# Nanobody designs against a SUF system NifU family Fe-S cluster assembly protein

Target, from Verrucomicrobiota, possibly a single domain: MDLDQLYQDILLDHSRHPRHHGACAGETHRARAENPTCGDEVEVHLRLSPEGRVAEVTFTGQGCALSQASASLLTTKVRGKPQPAALVLANQVHRLLCGEGLPPAELEALGDLQALQGAARYPQRVKCASLAWQALGQALSRPGGQAGA

Starting nanobody, numbered sequentially like the target: QVQLQESGGGLVQAGGSLRLSCTVSGRTSGTPAMGWFRQAAGKGREFVAAMNWDGSSTYHTDSVKGRFTISKDSAKNTMYLQMNSLKPEDTAVYYCAHLYIDLGAPVIWFWDNWGQGTQVTVSS

In silico complex, binder last:
């Protein structure tokens, strides 16, 4: 199978069948990111366990297929990870979207997230692909996480 | 501004141990995590280990699991990387870094607070 076709199939699957879309039971952290150019918005919802793991992650919002697929992929890759692992993963996705080479072992560890790398060729797509990861980073960067109330 | 100072590098025989230190000073508000990265000659920087700011949750890349341990002494504002069972492929300049996001601009992920690095050389 052609790698470009495999990556497109992964993105189509996640856009058509979003994983963990909706509310997050026991939510402790949330943040929202927007792309005003295309009107995309993504909100990431997290429940961090007392041990600092992402026990639950969901997303809400509206946008193009790429922003929705990226958010769906995020939930599948971040769920269950310690907070620092989620932040490292977000940084690796950022480097991928900026066209930076990642060491082969880091690329392999990304798994299906490698499907996002084609967006690096198109600056507007980079922003859309980044929204969920931007929101994740914002949610995790606040002490104690301000989930509202 | 955050300032980072690495120390503890050196020359060691394969199978040996070293403990790297990263002393943190200055403004740390909004820093959710810290980590260690390394760069071998002619290669890009690669992730080694990370922890959340209070040190309660850690993550190590597969190639160092069981050999390296990240930890923190919050009283001294110091992060450590204990490196055991060292191999020649661990030879690199090791950097500590903050993981944070600039919330005031279009959100841009930064790895912009690096220390000067400390050389680790593992001889066979």
């Amino acid at each position: 199978m052609d790698l470009d076709q495999l990556y497109q199939d992964i993105l189509l699957d996640h856009s058509r069948h979003p994983r963990h879309h909706g509310a997050c039971a026991g939510e402790t952290h949330r943040a929202r990111a927007e792309n005003p150019t295309c009107g995309d918005e993504v909100e990431v919802h997290l429940r961090l366990s007392p041990e600092g793991r992402v026990a639950e992650v969901t997303f809400t919002g509206q946008g193009c297929a790429l922003s929705q697929a990226s958010a769906s992929l995020l939930t599948t890759k971040v769920r269950g990870k310690p907070q620092p692992a989620a932040l490292v993963l977000a940084n690796q996705v950022h480097r991928l979207l900026c066209g930076e080479g990642l060491p082969p072992a880091e690329l392999e560890a990304l798994g299906d997230l490698q499907a996002l790398q084609g967006a690096a060729r198109y600056p507007q797509r980079v922003k859309c692909a980044s929204l969920a990861w931007q929101a994740l980073g914002q949610a995790l960067s606040r002490p104690g996480g301000q989930a509202g109330a | 501004q955050v300032q980072l100072q690495e120390s503890g590098g050196g020359l060691v025989q394969a199978g040996g141990s070293l403990r790297l230190s990263c002393t943190v000073s200055g403004r740390t508000s909004g820093t959710p995590a810290m980590g260690w990265f390394r760069q071998a000659a002619g290669k890009g920087r690669e992730f080694v280990a990370a922890m959340n700011w209070d040190g309660s949750s850690t993550y190590h890349t597969d190639s160092v699991k069981g050999r390296f341990t990240i930890s923190k002494d919050s009283a001294k504002n110091t992060m450590y990387l204990q490196m055991n069972s060292l191999k020649p492929e661990d030879t690199a300049v090791y950097y500590c870094a903050h993981l944070y996001i600039d919330l005031g601009a279009p959100v841009i992920w930064f790895w912009d607070n690096w220390g000067q690095g400390t050389q680790v050389t593992v001889s066979s």

Nothing here was measured; all structures and binding effects are computed predictions.

## Mutant 1: S57W

The binder's CDR2 residue S57 packed against target P84. Under S57W, predicted affinity fell below that of the reference (the best design so far, here the starting nanobody), which was kept. The mutant had no reliable pose. Tryptophan may be too bulky for a spot that held a serine.

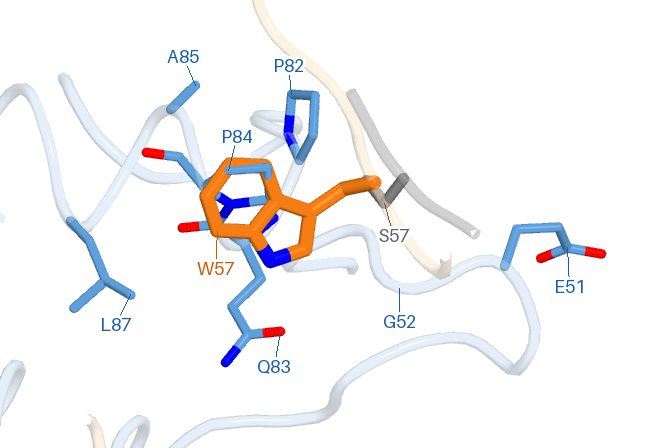
S57W laid onto the reference pose near target P84, with the old side chain gray, the new one orange and target residues blue. Each close-up shows one of several predicted models, with close polar atoms joined by dashes; the description keeps to bonds found in a majority of the models.

## Mutant 2: G30S, T58V, Y59W

In CDR1, G30 grazed target S141. In CDR2, T58 grazed target P82 and P84, while Y59 rested on target A85. Together the changes were predicted to bind more loosely than the reference. No dependable pose emerged, so none could be singled out.

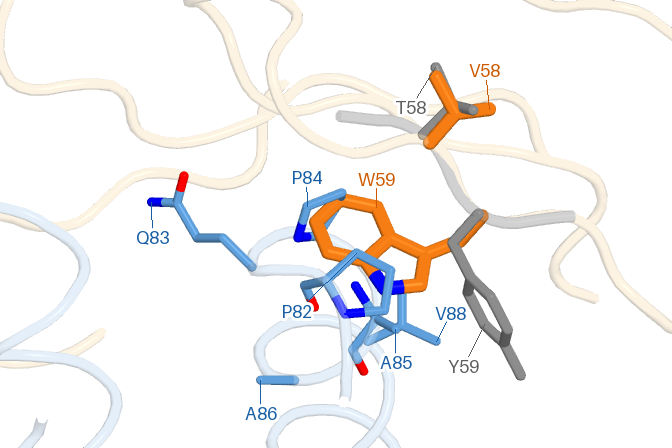
Y59W and T58V laid onto the reference pose near target P82, P84 and A85.

## Mutant 3: P32V, N52G, Y59L

CDR1's P32 lay against target L87 and S141, CDR2's N52 brushed target Q83 and P84, and Y59 met target A85. Modeling suggested that this mutant loosened binding. Its placement was uncertain. Losing a rigid proline and gaining a flexible glycine could have unsettled both loops, as could losing the tyrosine ring.

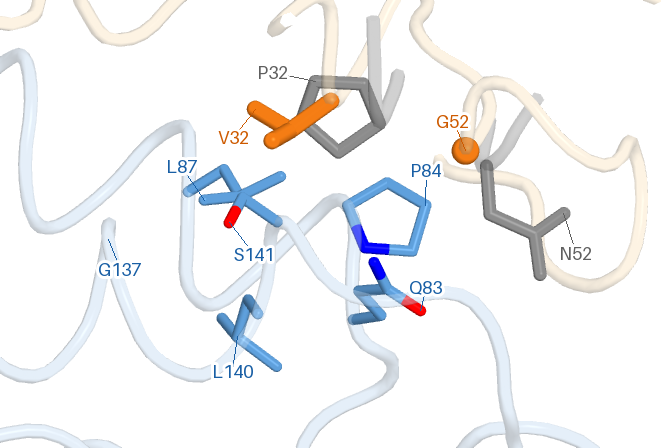
P32V and N52G with target Q83, P84, L87 and S141.

## Mutant 4: P32V, S57N, Y59D, V107P

These changes replaced the binder's contacts with target L87 and S141 (P32), P84 (S57), A85 (Y59) and Q134 (V107, in CDR3). The predicted grip weakened, and the pose was unresolved. Aspartate is a poor partner for alanine's methyl group, though any of the changes could have been responsible.

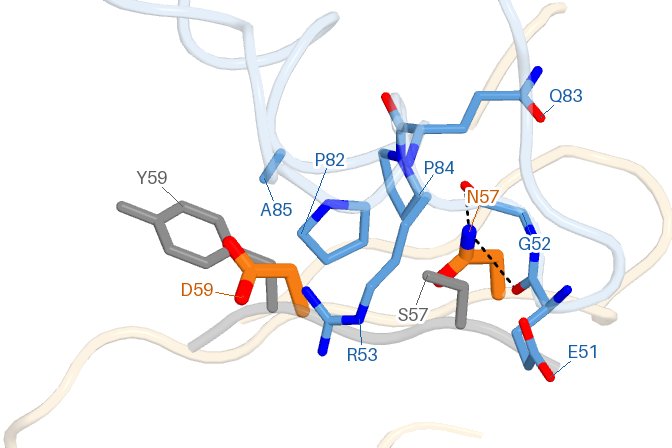
S57N and Y59D near target P84 and A85.

## Mutant 5: N52Y, Y59Q, L103E

N52 lightly touched target Q83 and P84, Y59 sat on target A85, and CDR3's L103 leaned on target Q138. Under these changes, computed affinity went down. The model could not settle on a pose. Trading two packing side chains for polar ones may have cost contact, and tyrosine at 52 may have crowded CDR2.

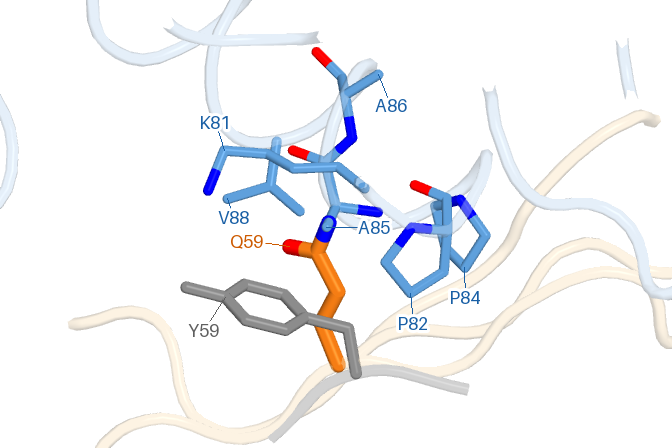
Y59Q laid onto the reference pose near target P84, A85 and V88.

## Mutant 6: M51Q, Y59W, L103R

CDR2's M51 only skimmed target P84, whereas Y59 and L103 packed against target A85 and Q138, respectively. This combination was predicted to be looser than the reference, and had no trustworthy pose. It shared Y59W with mutant 2, hinting that another aromatic ring could not simply stand in for tyrosine.

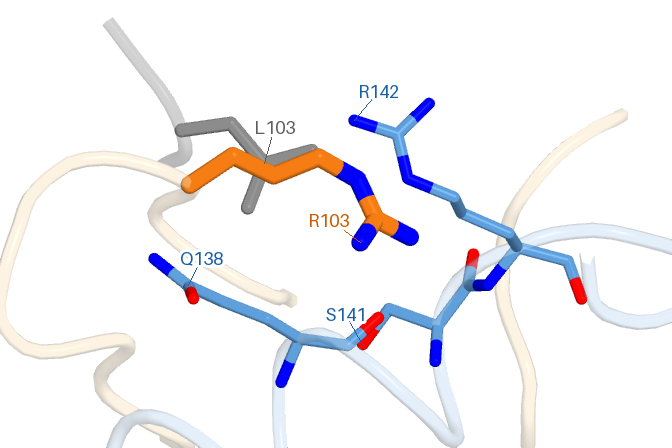
L103R laid onto the reference pose near target Q138, S141 and R142.

## Mutant 7: I101T

CDR3's I101 packed on target G137. The modeled complex suggested that I101T left binding about the same, and the reference stayed. T101 just reached target S141, and the binder's W109 lost its packing on target L87. The isoleucine contact apparently contributed little.

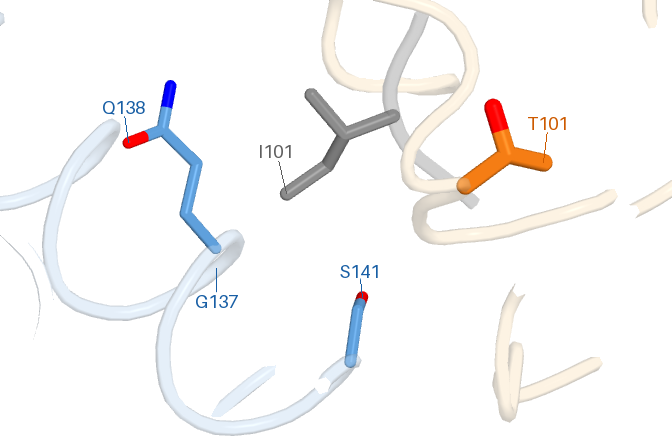
I101T with target G137, Q138 and S141.

## Mutant 8: P32A, S57M, Y59R

P32 had touched target L87 and S141, S57 target P84, and Y59 target A85. With all three replaced, the predicted hold loosened, and no pose was credible. Methionine and arginine may have been too long for this close-fitting patch, but the lost proline was also a suspect.

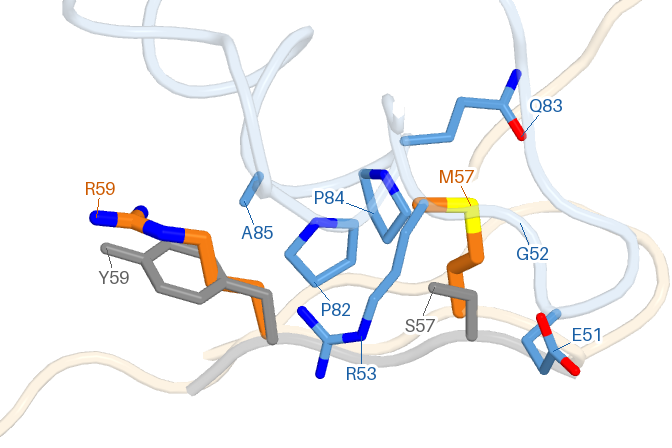
S57M and Y59R laid onto the reference pose near target P84 and A85.

## Mutant 9: F110E

CDR3's F110 had no consistent contact with the target. Under F110E, predicted affinity rose sharply, and this mutant became the reference.

E110 itself only grazed target N91, but its neighbors rearranged. The binder's L99 and W109 gained packing on N91, while W111 moved its packing from N91 to target V88. With no salt bridge to explain the gain, the effect was probably indirect: a side chain comfortable in water may have let the loop sit better on the helix.

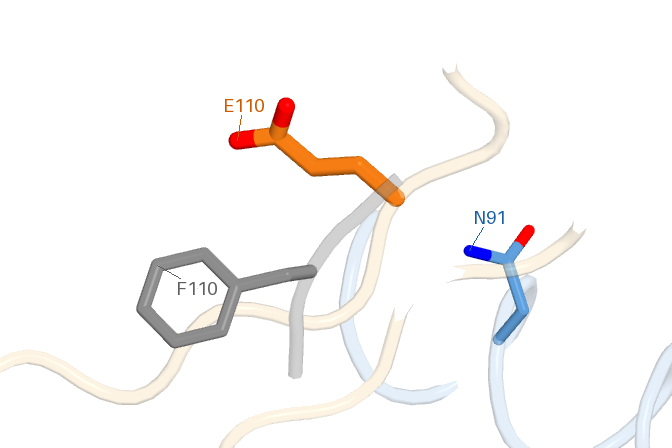
F110E beside target N91.

## Mutant 10: I101F, V107G, I108Y, W109L

In the new reference's CDR3, I101 brushed target L87 and S141, V107 packed on target H94, and I108 had no stable partner. W109 covered target A90, N91, H94, W133 and G137, with a backbone hydrogen bond to N91. The mutant was predicted to bind more tightly, and all four changes were carried forward.

F101 spread over target G137, Q138 and S141. Y108 took over H94, leaving G107 just touching target Q134. L109 packed on L87 and G137 and kept the backbone bond. The binder's L103 and W111 lost packing on target Q138 and V88, respectively. Glycine leaves a helix surface open to a flat ring, which may explain the fit of F101, although no change was isolated.

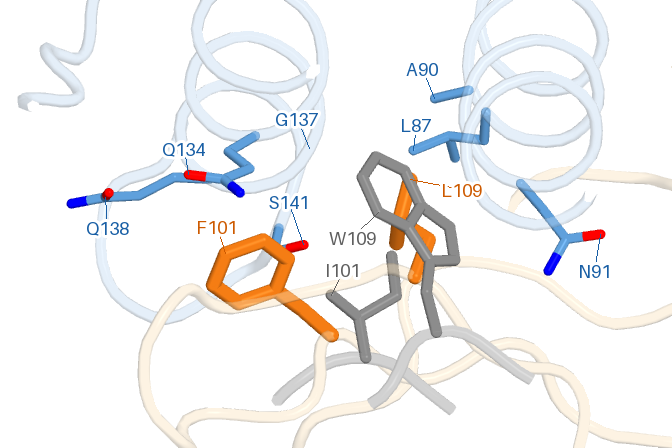
W109L and I101F with target L87, N91, G137, Q138 and S141.

## Mutant 11: G107R, Y108L, L109V, E110F

G107 grazed target Q134, Y108 lay on target H94, and E110 skimmed target N91 and H94. L109 packed on target L87 and G137 and bonded to N91 through its backbone. The model suggested that these changes greatly loosened binding.

The pose shifted. R107 and V109 had no lasting contacts, and F101 lost its packing on target S141. L108 hydrogen-bonded through its backbone to H94 and packed on it and on target W133 and Q134, while F110 covered target A90, N91 and H94. The restored phenylalanine may have pulled the loop out of register, consistent with mutant 9, or valine may have been too short at 109.

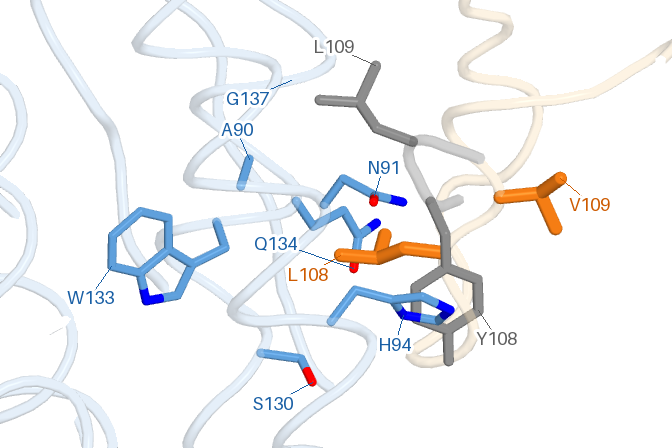
Y108L and L109V with target N91, H94, W133 and Q134.

## Mutant 12: T58A, P106G, Y108F, L109F

T58 lightly touched target P82 and P84, and CDR3's P106 target Q134. Y108 rested on target H94, and L109 met target L87, N91 and G137. The predicted grip stayed about as it was, so the changes were not kept.

A58 and F108 preserved the old contacts, and G106 made a backbone hydrogen bond to target Q138. F109 kept the leucine's contacts and added packing on target A90 and N91. The binder's N52 gained packing on target P84, but P32 lost L87. The hydroxyl at 108 seemed dispensable and position 109 tolerant of a ring, unless gains and losses canceled.

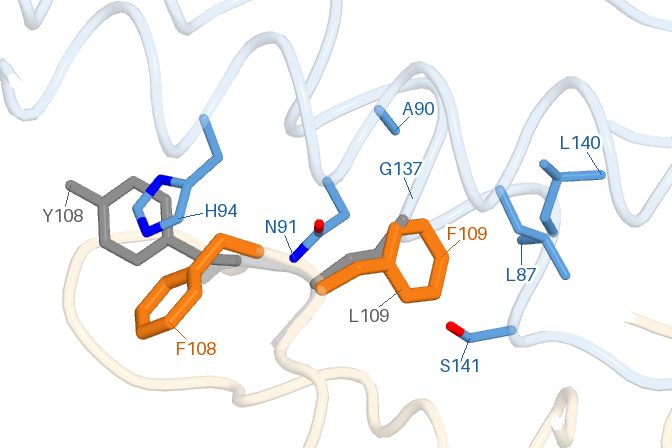
L109F and Y108F with target L87, A90, N91 and H94.

## Mutant 13: Y59Q, F101W, P106D

Y59 now spanned target P84, A85 and V88, F101 covered target G137, Q138 and S141, and P106 brushed target Q134. Under these changes, computed affinity dropped steeply.

The binder moved. Q59 retained only A85 and W101 only G137, while D106 grazed target K127 and Q134. Glutamine probably could not replace the broad tyrosine face, and tryptophan may have been too large to lie as phenylalanine had.

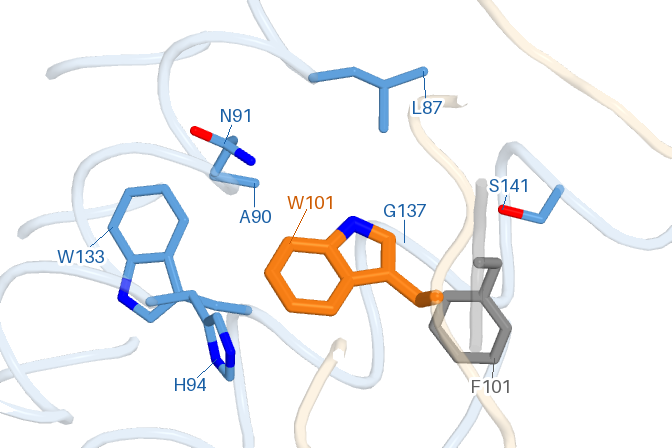
F101W with target L87, G137 and S141.

## Mutant 14: M51V, Y59D, F101V, W111F

M51 skimmed target P84, Y59 covered target P84, A85 and V88, and F101 lay across target G137, Q138 and S141. CDR3's W111 hydrogen-bonded to target N91. The mutant was predicted to be far looser than the reference.

In the altered pose, V51 still grazed P84, D59 kept only A85, and V101 scarcely reached its patch. F111 packed on V88 and N91 but lacked the indole's hydrogen-bond donor. L109 lost its packing on target L87 and G137. New hydrogen bonds, from the binder's T28 and T31 to target R142 and from N52 to target Q83, apparently could not offset these losses.

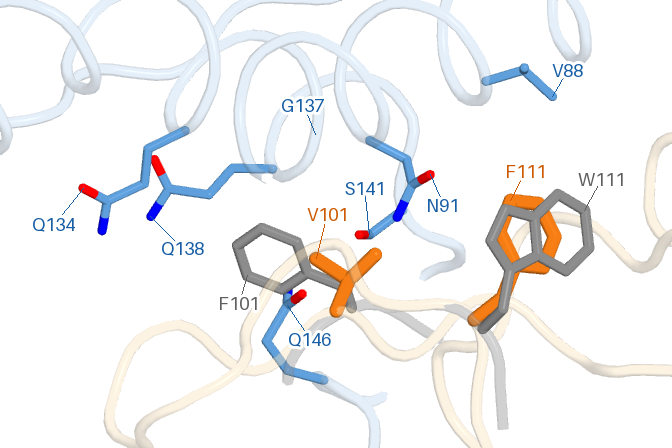
F101V and W111F with target V88, N91, G137 and S141.

## Mutant 15: S29L, W53K, P106G

Neither S29 in CDR1 nor W53 in CDR2 touched the target consistently, and P106 only brushed target Q134. The modeled complex suggested that these changes tightened binding, and the mutant became the reference.

L29 and K53 likewise had no regular partners, and G106 still just grazed Q134, so their contacts did not explain the gain. P106G had also appeared in mutant 12, where no net gain was predicted.

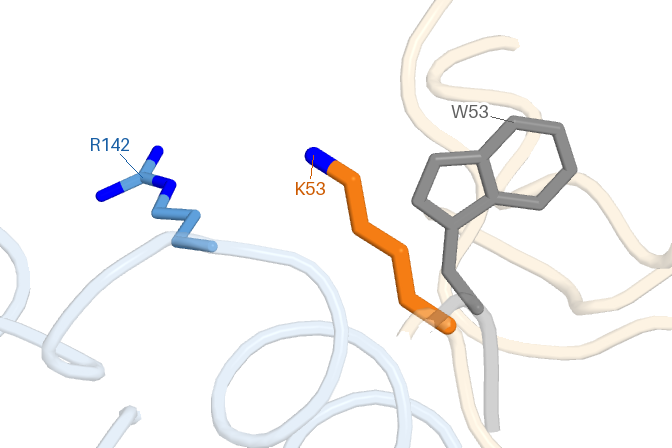
W53K with target R142.

## The final design and the target's preferences

Mutant 15 was the best overall, with a confidently modeled interface and far stronger predicted binding than the start. It carried S29L, W53K, I101F, P106G, V107G, I108Y, W109L and F110E.

Final sequence: QVQLQESGGGLVQAGGSLRLSCTVSGRTLGTPAMGWFRQAAGKGREFVAAMNKDGSSTYHTDSVKGRFTISKDSAKNTMYLQMNSLKPEDTAVYYCAHLYFDLGAGGYLEWDNWGQGTQVTVSS

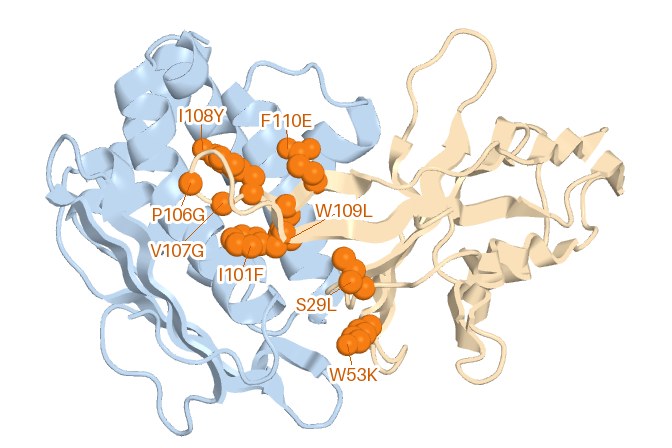
The final complex, with the target pale blue, the binder pale orange and side chains that differ from the start as orange spheres.

The predictions favored a binder covering the target's helical surface from P84 to H94 and from G137 to S141. In CDR3, that meant phenylalanine at 101 over G137, Q138 and S141, an aromatic at 108 on H94, and leucine or phenylalanine at 109 on L87, with its backbone bonded to N91. L99 also packed on L87, and W111 hydrogen-bonded to N91. Glutamate rather than phenylalanine at 110 was the only gain traced to a single change.

Elsewhere, they favored keeping the binder's small S57 against target G52 and P84, Y59 across P84, A85 and V88, and P32 on L87 and S141. N52 added a hydrogen bond to target Q83, while framework E46 and F47 held target P103, V88 and E106.

They argued against tryptophan at 57 and, less directly, against tryptophan or valine in place of F101 and valine at 109. Every mutant that replaced Y59 or P32 was predicted to bind worse, although neither was ever changed alone.